# A minibinder against an Actinomycetes short subunit dehydrogenase

The binder covers a largely hydrophobic surface of this dehydrogenase, where helices flank a beta strand and charged side chains line the rim.

Target sequence: MRAGGTRSLRLNRDAQVDLAKAMLPLTPSGGRIVFVTSHQAHFIHEKSDVPAGYAPIARSKRAGEDALRALMPEFRSRGVGFTVVSGDMIDGTIIVRLLERRDASSVASRRAAGPLPTVEDFAAAIVTAAESDDADGRTIYVGGSDYLTSSAVG

Starting binder, 89 residues: MKKRDDVVPEKYKDYPLLNELVDAVRKFPNVRIHQAAAGEKGNAVLAISLDDLPDEVYEKVQKKVVEIFKEHKKNGEPLPKAFLLIRLN

A model of the two together, with the target as the first chain:
């Protein structure tokens, strides 16, 4: 039996914590550590309308977010802030293609609310968010998330 | 120009660190660079995906990024306030 959840935790939590710790002494005072995640992962504990096949991955990404947030006192001791950027589905990515095959209605519901952002749109929005002077510990949202709430209620 | 992904758009050609990071990361097997972007304050993002989930490659990419940052710091070169390596998958 394959331990897919363990591999996901290694990549989405442990590796992220290791990278943040390695980058912290390389981050200028006044800088920030930024964690990028998806709406499905960020809201995994608040919204239950996540495809079952993606839920373990989403939980592992949320575990990484939580682990990094727990490191905020260490970041602050170095004058470094922490920001989470949570993003929408990204058009043309393999995860969206997999969702279209496994849960076409969720993707169709999101597309009915408007076009999906491109990778270019997403990258630009993330850079803009990283350059904001938002308060330490805040989450910045890129793109819509209403499709998660509406589906969960129905 | 050959068809390429425009990993570093023309408007960022004067960001030596970003270009160095892109050049180093693109050499890794199974790594696809989808986008490089930078802001007016010099903060940068590199969005990648990994074919067939080669866990060891991602960790090696991370280590290479850290190495490049360490070299710049050792040389007294300015580092951005934030750099984001984004895994799309």
């Amino acid at each position: 039996m394959r331990a897919g959840g363990t591999r996901s935790l290694r990549l989405n939590r442990d590796a992220q914590v290791d990278l943040a710790k390695a980058m912290l002494p390389l981050t200028p005072s006044g800088g920030r550590i930024v964690f990028v995640t998806s709406h499905q992962a960020h809201f995994i504990h608040e919204k239950s309308d996540v495809p079952a096949g993606y839920a373990p991955i989403a939980r592992s990404k949320r575990a990484g977010e939580d682990a990094l947030r727990a490191l905020m006192p260490e970041f602050r001791s170095r004058g470094v802030g922490f920001t989470v950027v949570s993003g929408d589905m990204i058009d043309g990515t393999i995860i969206v293609r997999l969702l279209e095959r496994r849960d076409a209605s969720s993707v169709a519901s999101r597309r009915a609310a408007g076009p999906l952002p491109t990778v270019e749109d997403f990258a630009a929005a993330i850079v803009t968010a990283a350059e904001s002077d938002d308060a330490d510990g805040r989450t910045i949202y890129v793109g819509g998330s209403d499709y998660l709430t509406s589906s969960a209620v129905g | 120009m050959k068809k390429r992904d425009d990993v570093v758009p023309e408007k960022y050609k004067d960001y030596p660190l970003l270009n160095e990071l892109v050049d180093a990361v693109r050499k890794f097997p199974n790594v696809r660079i989808h986008q490089a972007a930078a802001g007016e304050k010099g903060n940068a993002v590199l969005a990648i995906s990994l074919d067939d989930l080669p866990d060891e490659v991602y960790e090696k990419v991370q280590k290479k990024v850290v190495e490049i940052f360490k070299e710049h710091k050792k040389n007294g070169e300015p580092l951005p306030k934030a750099f984001l390596l984004i895994r799309l998958n």

All structures and outcomes here come from computational prediction, with nothing measured in a lab. Each variant carries mutations in the binder and is compared with the reference, the best design up to that point.

## The loops at the rim

The first variant combines K to Y at position 41, K to L at position 81 and I to Y at position 86. It underperforms in silico. Binder L81 keeps the backbone hydrogen bond to target R32 and adds target P28, while Y86 reaches target F122 and I126. However, binder positions 41 and 43 lose hydrogen bonds to target E131, which may outweigh the added packing.

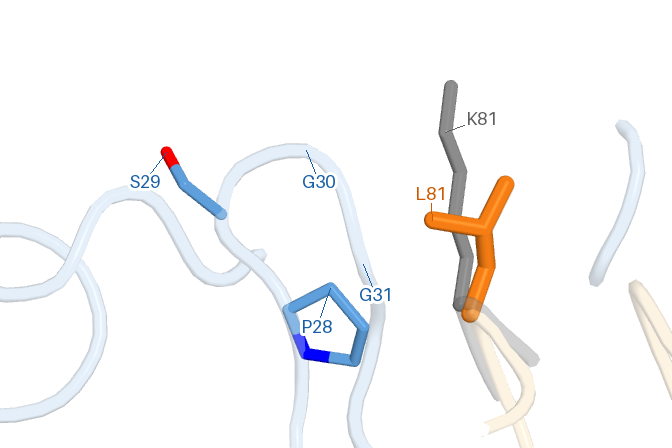
K to L at position 81 near target P28 and G31, with the old side chain gray, the new one orange and target residues blue. The close-ups each come from a single predicted structure, whose polar contacts are dashed; some don't hold up in repeat predictions, and the text doesn't count them.

With L to F at position 79, the predicted effect is negative. Both side chains rest against target L26, so the ring finds no new partner for this loop. Elsewhere, polar contacts form but packing against target V119, E120 and A123 is reduced, suggesting that the bulkier residue shifts the binder.

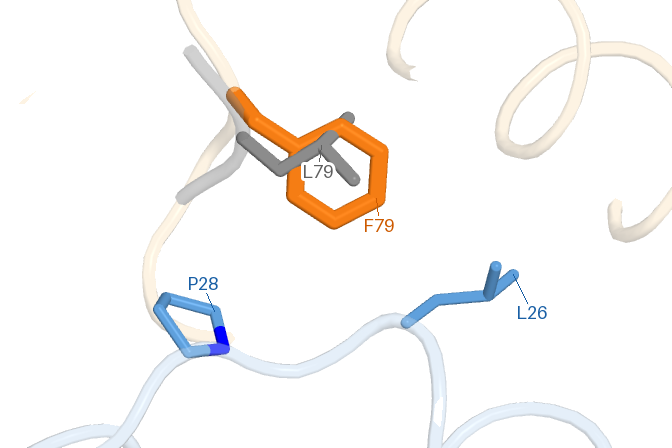
L to F at position 79, beside target L26 and P28.

## The first strand and the loop after it

A to F at position 37 is predicted to bind better and becomes the reference. Alanine on this strand touches only target A123, whereas phenylalanine spans A123 and V127. The ring probably helps by covering more of the nonpolar face of that target helix.

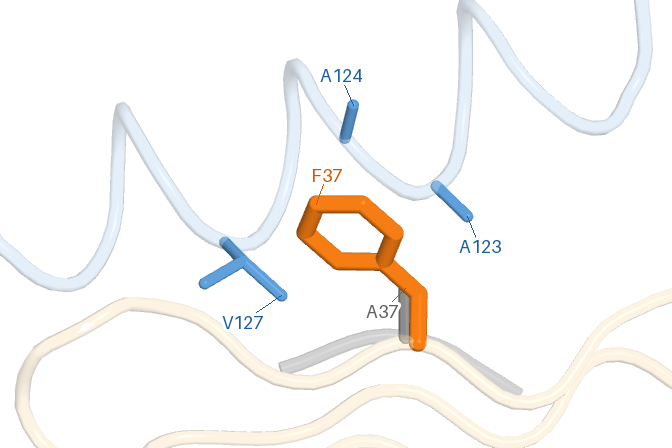
A to F at position 37, with target A123, A124 and V127.

Together, F to L at position 37, K to Y at position 41 and G to S at position 42 underperform in silico. Leucine still reaches target A123 and V127, and position 42 has no stable contact before or after. Binder Y41 only grazes target E131, losing the backbone hydrogen bond. That loss is a plausible cause, though the mutations are not separated.

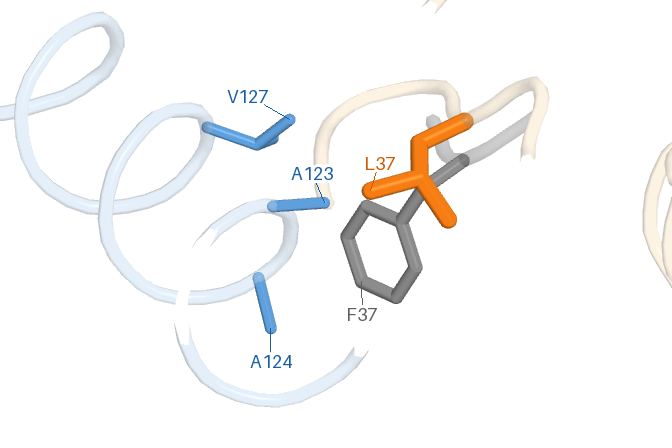
F to L at position 37, facing target A123 and V127.

A variant with K to R at position 41, K to I at position 73 and A to L at position 82 is predicted to bind far worse. It cannot be placed reliably on the target, so its contacts are unknown. In the reference, the two lysines hold target E131, P25 and L26, and binder A82 sits just within reach of target R32 and A130, where leucine might be crowded.

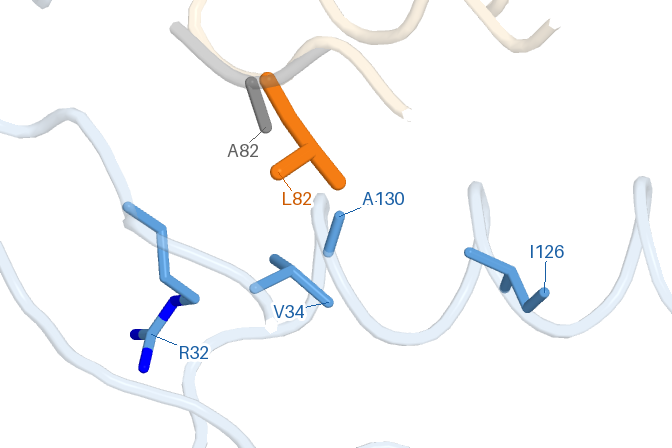
A to L at position 82, overlaid on the reference pose near target R32, V34, I126 and A130.

N to V at position 43 has a negative predicted effect. The asparagine only brushes target E131, while valine lies against target V127, A130 and E131. These added contacts do not explain the result. One possibility is that a beta-branched residue suits the loop's backbone less well than asparagine does.

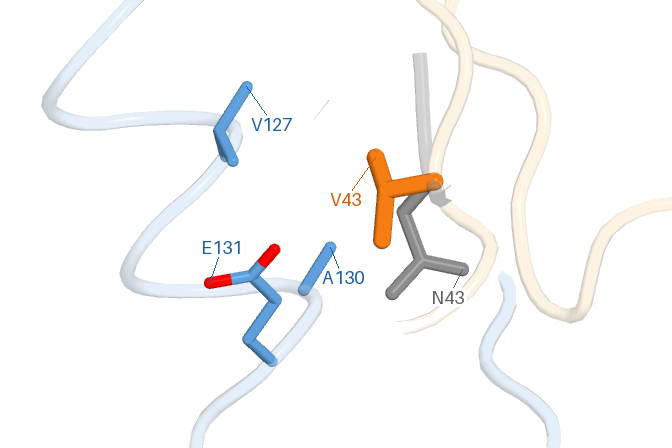
N to V at position 43, near target V127, A130 and E131.

## The second helix and the surrounding loops

L to Y at position 79 underperforms by a large margin in silico. Tyrosine keeps the contact with target L26, and binder K81 even gains a salt bridge to target D133. Since both aromatic replacements fare worse than leucine, the site seems to disfavor a ring, and placing a hydroxyl near nonpolar residues may add to the cost.

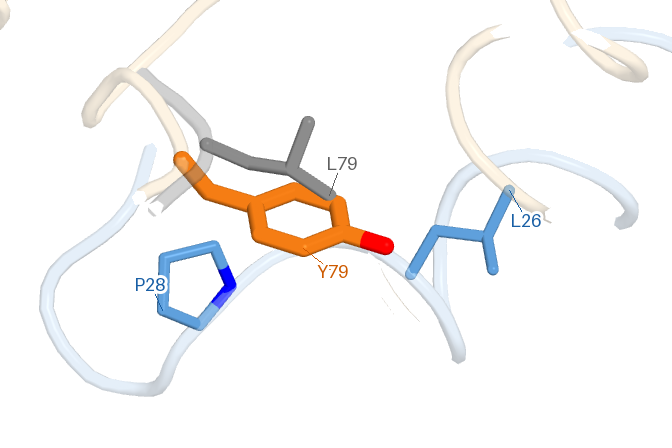
L to Y at position 79, beside target L26 and P28.

Next door, P to F at position 80 is predicted to bind worse. Proline skims target P28, and phenylalanine adds only a glancing contact with target L26. Binder K41 also loses its backbone hydrogen bond to target E131. The loop may be giving up proline's rigidity for very little packing.

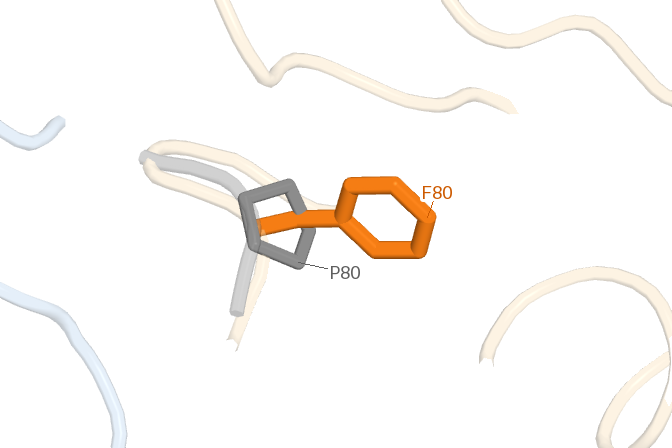
P to F at position 80, with no target residue close enough to draw.

For Q to I at position 35, V to Y at position 45 and K to L at position 73, the predicted effect is strongly negative. Binder I35 loses glutamine's light contacts, and L73 stays on target L26 but cannot donate lysine's hydrogen bond to the target P25 backbone. Binder Y45 reaches target E131 as K41 leaves it and F37 leaves target A123, so the large ring may displace its neighbors.

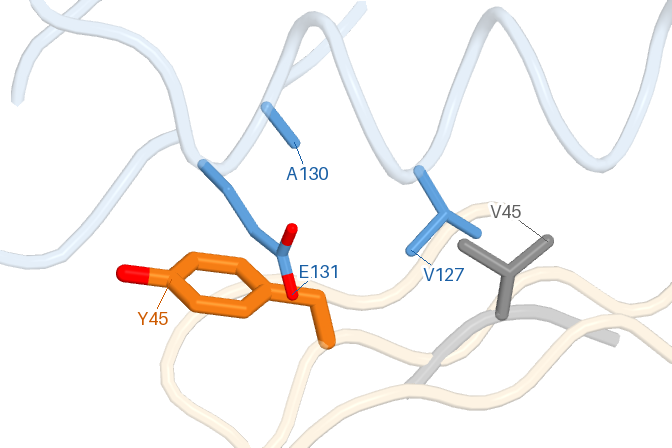
V to Y at position 45 near target V127, A130 and E131, with the old binder overlaid on the new pose.

Combining K to Y at position 41, V to T at position 66 and L to V at position 79 gives far worse predicted binding. No dependable model of the complex emerges. Threonine would put a hydroxyl where valine meets target A22 and M23, and a shorter residue 79 might miss target L26, but neither idea is tested alone.

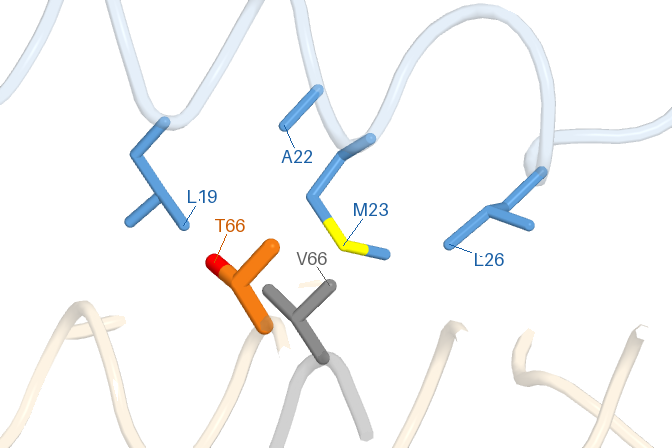
V to T at position 66, with target L19, A22, M23 and L26.

Q to L at position 62 outperforms the reference in silico and is carried forward alongside F37. This helix position lies against target L19 in both designs. Leucine offers that hydrophobic partner a hydrocarbon surface in place of a polar amide, a likely better match. Binder I86 and L88 also gain packing on target A123 and F122, respectively.

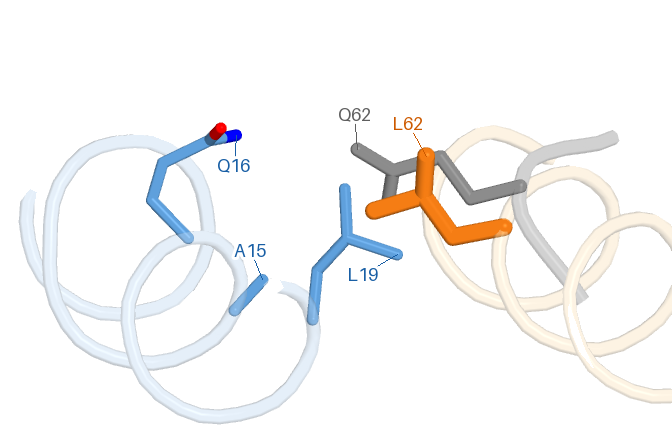
Q to L at position 62, near target A15, Q16 and L19.

## The sheet and its adjoining loops

V to P at position 45, D to L at position 51 and L to M at position 84 have a positive predicted effect, and all three join the reference. Flexible methionine keeps leucine's contacts with target V34, I126 and V127 and extends to A130. Proline stays on target A130 and E131 while releasing V127, and binder L51 lightly touches target G92 and I94, where aspartate had no lasting contact. The credit belongs to the combination.

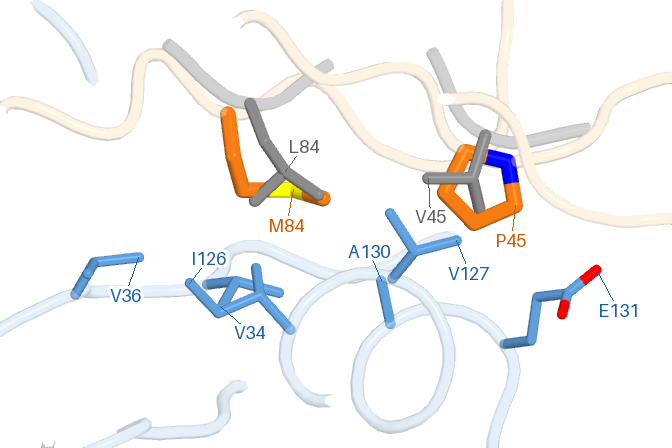
L to M at position 84 and V to P at position 45, among target V34, I126, V127, A130 and E131.

The variant carrying Y to F at position 12, L to V at position 62 and L to I at position 88 underperforms badly in silico. Position 12 stays off the interface, and valine still meets target L19. Isoleucine, however, loses all of leucine's packing on target T93, V119 and F122. This suggests that side-chain shape matters at position 88, although the other mutations may contribute.

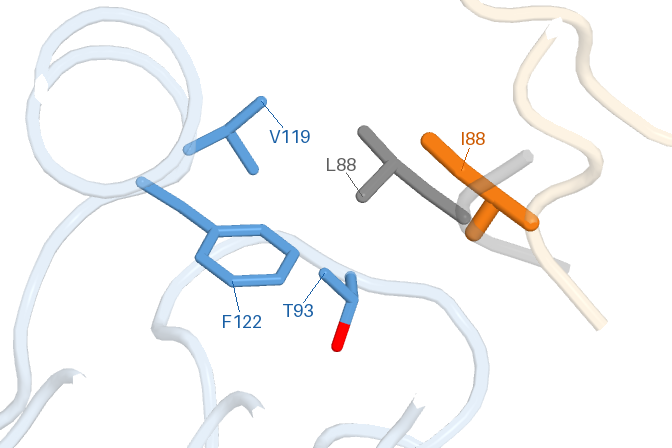
L to I at position 88, with target T93, V119 and F122.

E to R at position 40 is predicted to bind worse. A positive charge near target E131 looks attractive, but the original hydrogen bond uses the binder's backbone. Arginine loses that bond and forms no salt bridge, which may explain the decline, along with the loss of packing by binder H34 and I86.

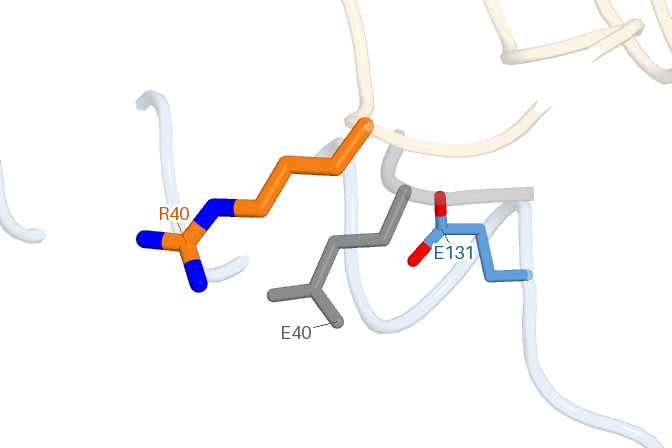
E to R at position 40, beside target E131.

With F to Y at position 37, K to P at position 81 and L to F at position 88, the predicted effect is strongly negative. Tyrosine loses target E120, and proline loses target G31 while keeping the backbone bond to target R32. Binder F88 adds target I90, and N89 gains backbone hydrogen bonds, but I86 leaves target F122. These mixed changes do not readily explain so large a drop.

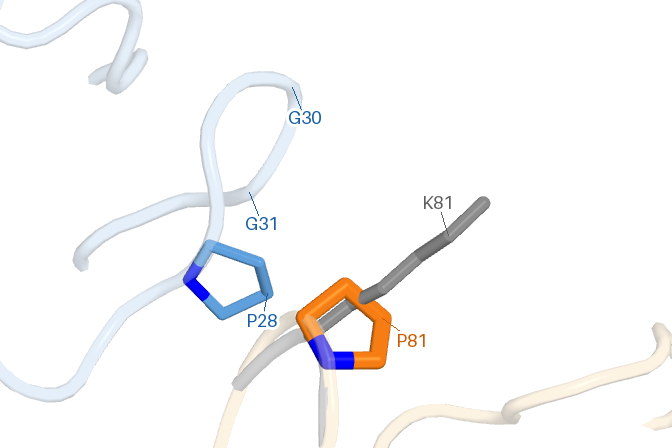
K to P at position 81, near target P28, G30 and G31.

A to Y at position 47 underperforms in silico. Alanine on the second strand hardly reaches target V127, whereas tyrosine covers target A123, I126 and V127. Meanwhile, binder I86 loses target F122 and A123, and binder V66 loses target M23. The ring seems to gain its contacts at the expense of existing ones.

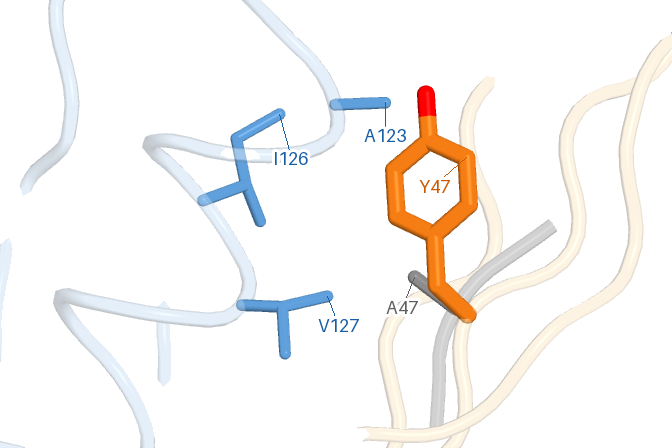
A to Y at position 47, facing target A123, I126 and V127.

## The tip of the second helix

K to E at position 73 is about neutral in silico, and the reference keeps lysine. Glutamate still lies against target L26, though the hydrogen bond to the target P25 backbone disappears and binder F69 leaves L26. Neither that bond nor the positive charge appears essential.

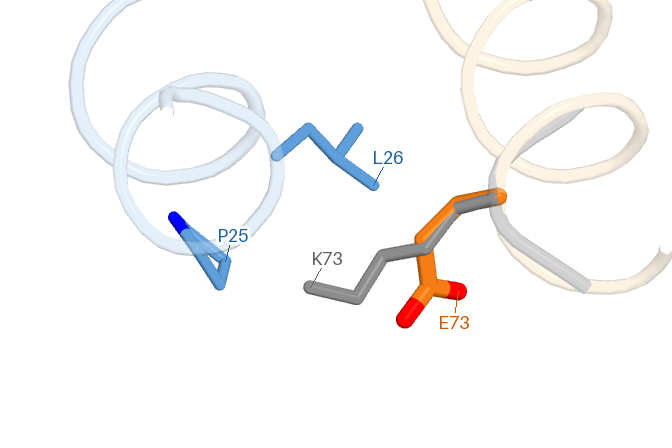
K to E at position 73, beside target P25 and L26.

## The whole interface

The best design carries F37, P45, L51, L62 and M84. It is predicted to bind far better than the starting binder, with a confidently modelled interface.

Final binder: MKKRDDVVPEKYKDYPLLNELVDAVRKFPNVRIHQAFAGEKGNAPLAISLLDLPDEVYEKVLKKVVEIFKEHKKNGEPLPKAFMLIRLN

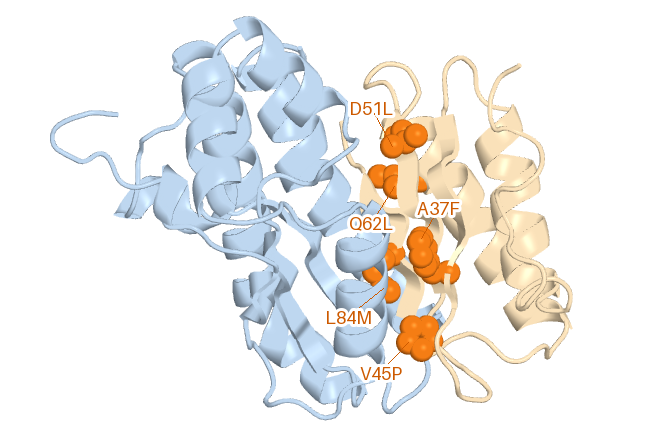
The final complex, with the target pale blue, the binder pale orange and the mutated side chains as orange spheres.

The predictions favor closely fitted hydrophobic side chains on two patches. Against target L19, A22, M23 and L26, they favor leucine at binder positions 62 and 79, supported by V66 and F69. Against the target helix from V119 to E131, they favor phenylalanine at binder position 37 and, as a set, M84, P45 and the more distant L51, with I86 and L88 retained.

At the rim, the favored design keeps backbone hydrogen bonds from binder E40 to target E131 and binder K81 to target R32. Binder Y58 bonds to target Q16, and binder E59 pairs with target R10. Binder position 73 tolerates a charge reversal.

The predictions disfavor aromatic rings at binder positions 47, 79 and 80, arginine at 40 and valine at 43. Every variant replacing binder K41 or L88 also underperforms, though always alongside other mutations. Added contacts alone are a poor guide here, since extra bulk often comes with lost packing or hydrogen bonds elsewhere.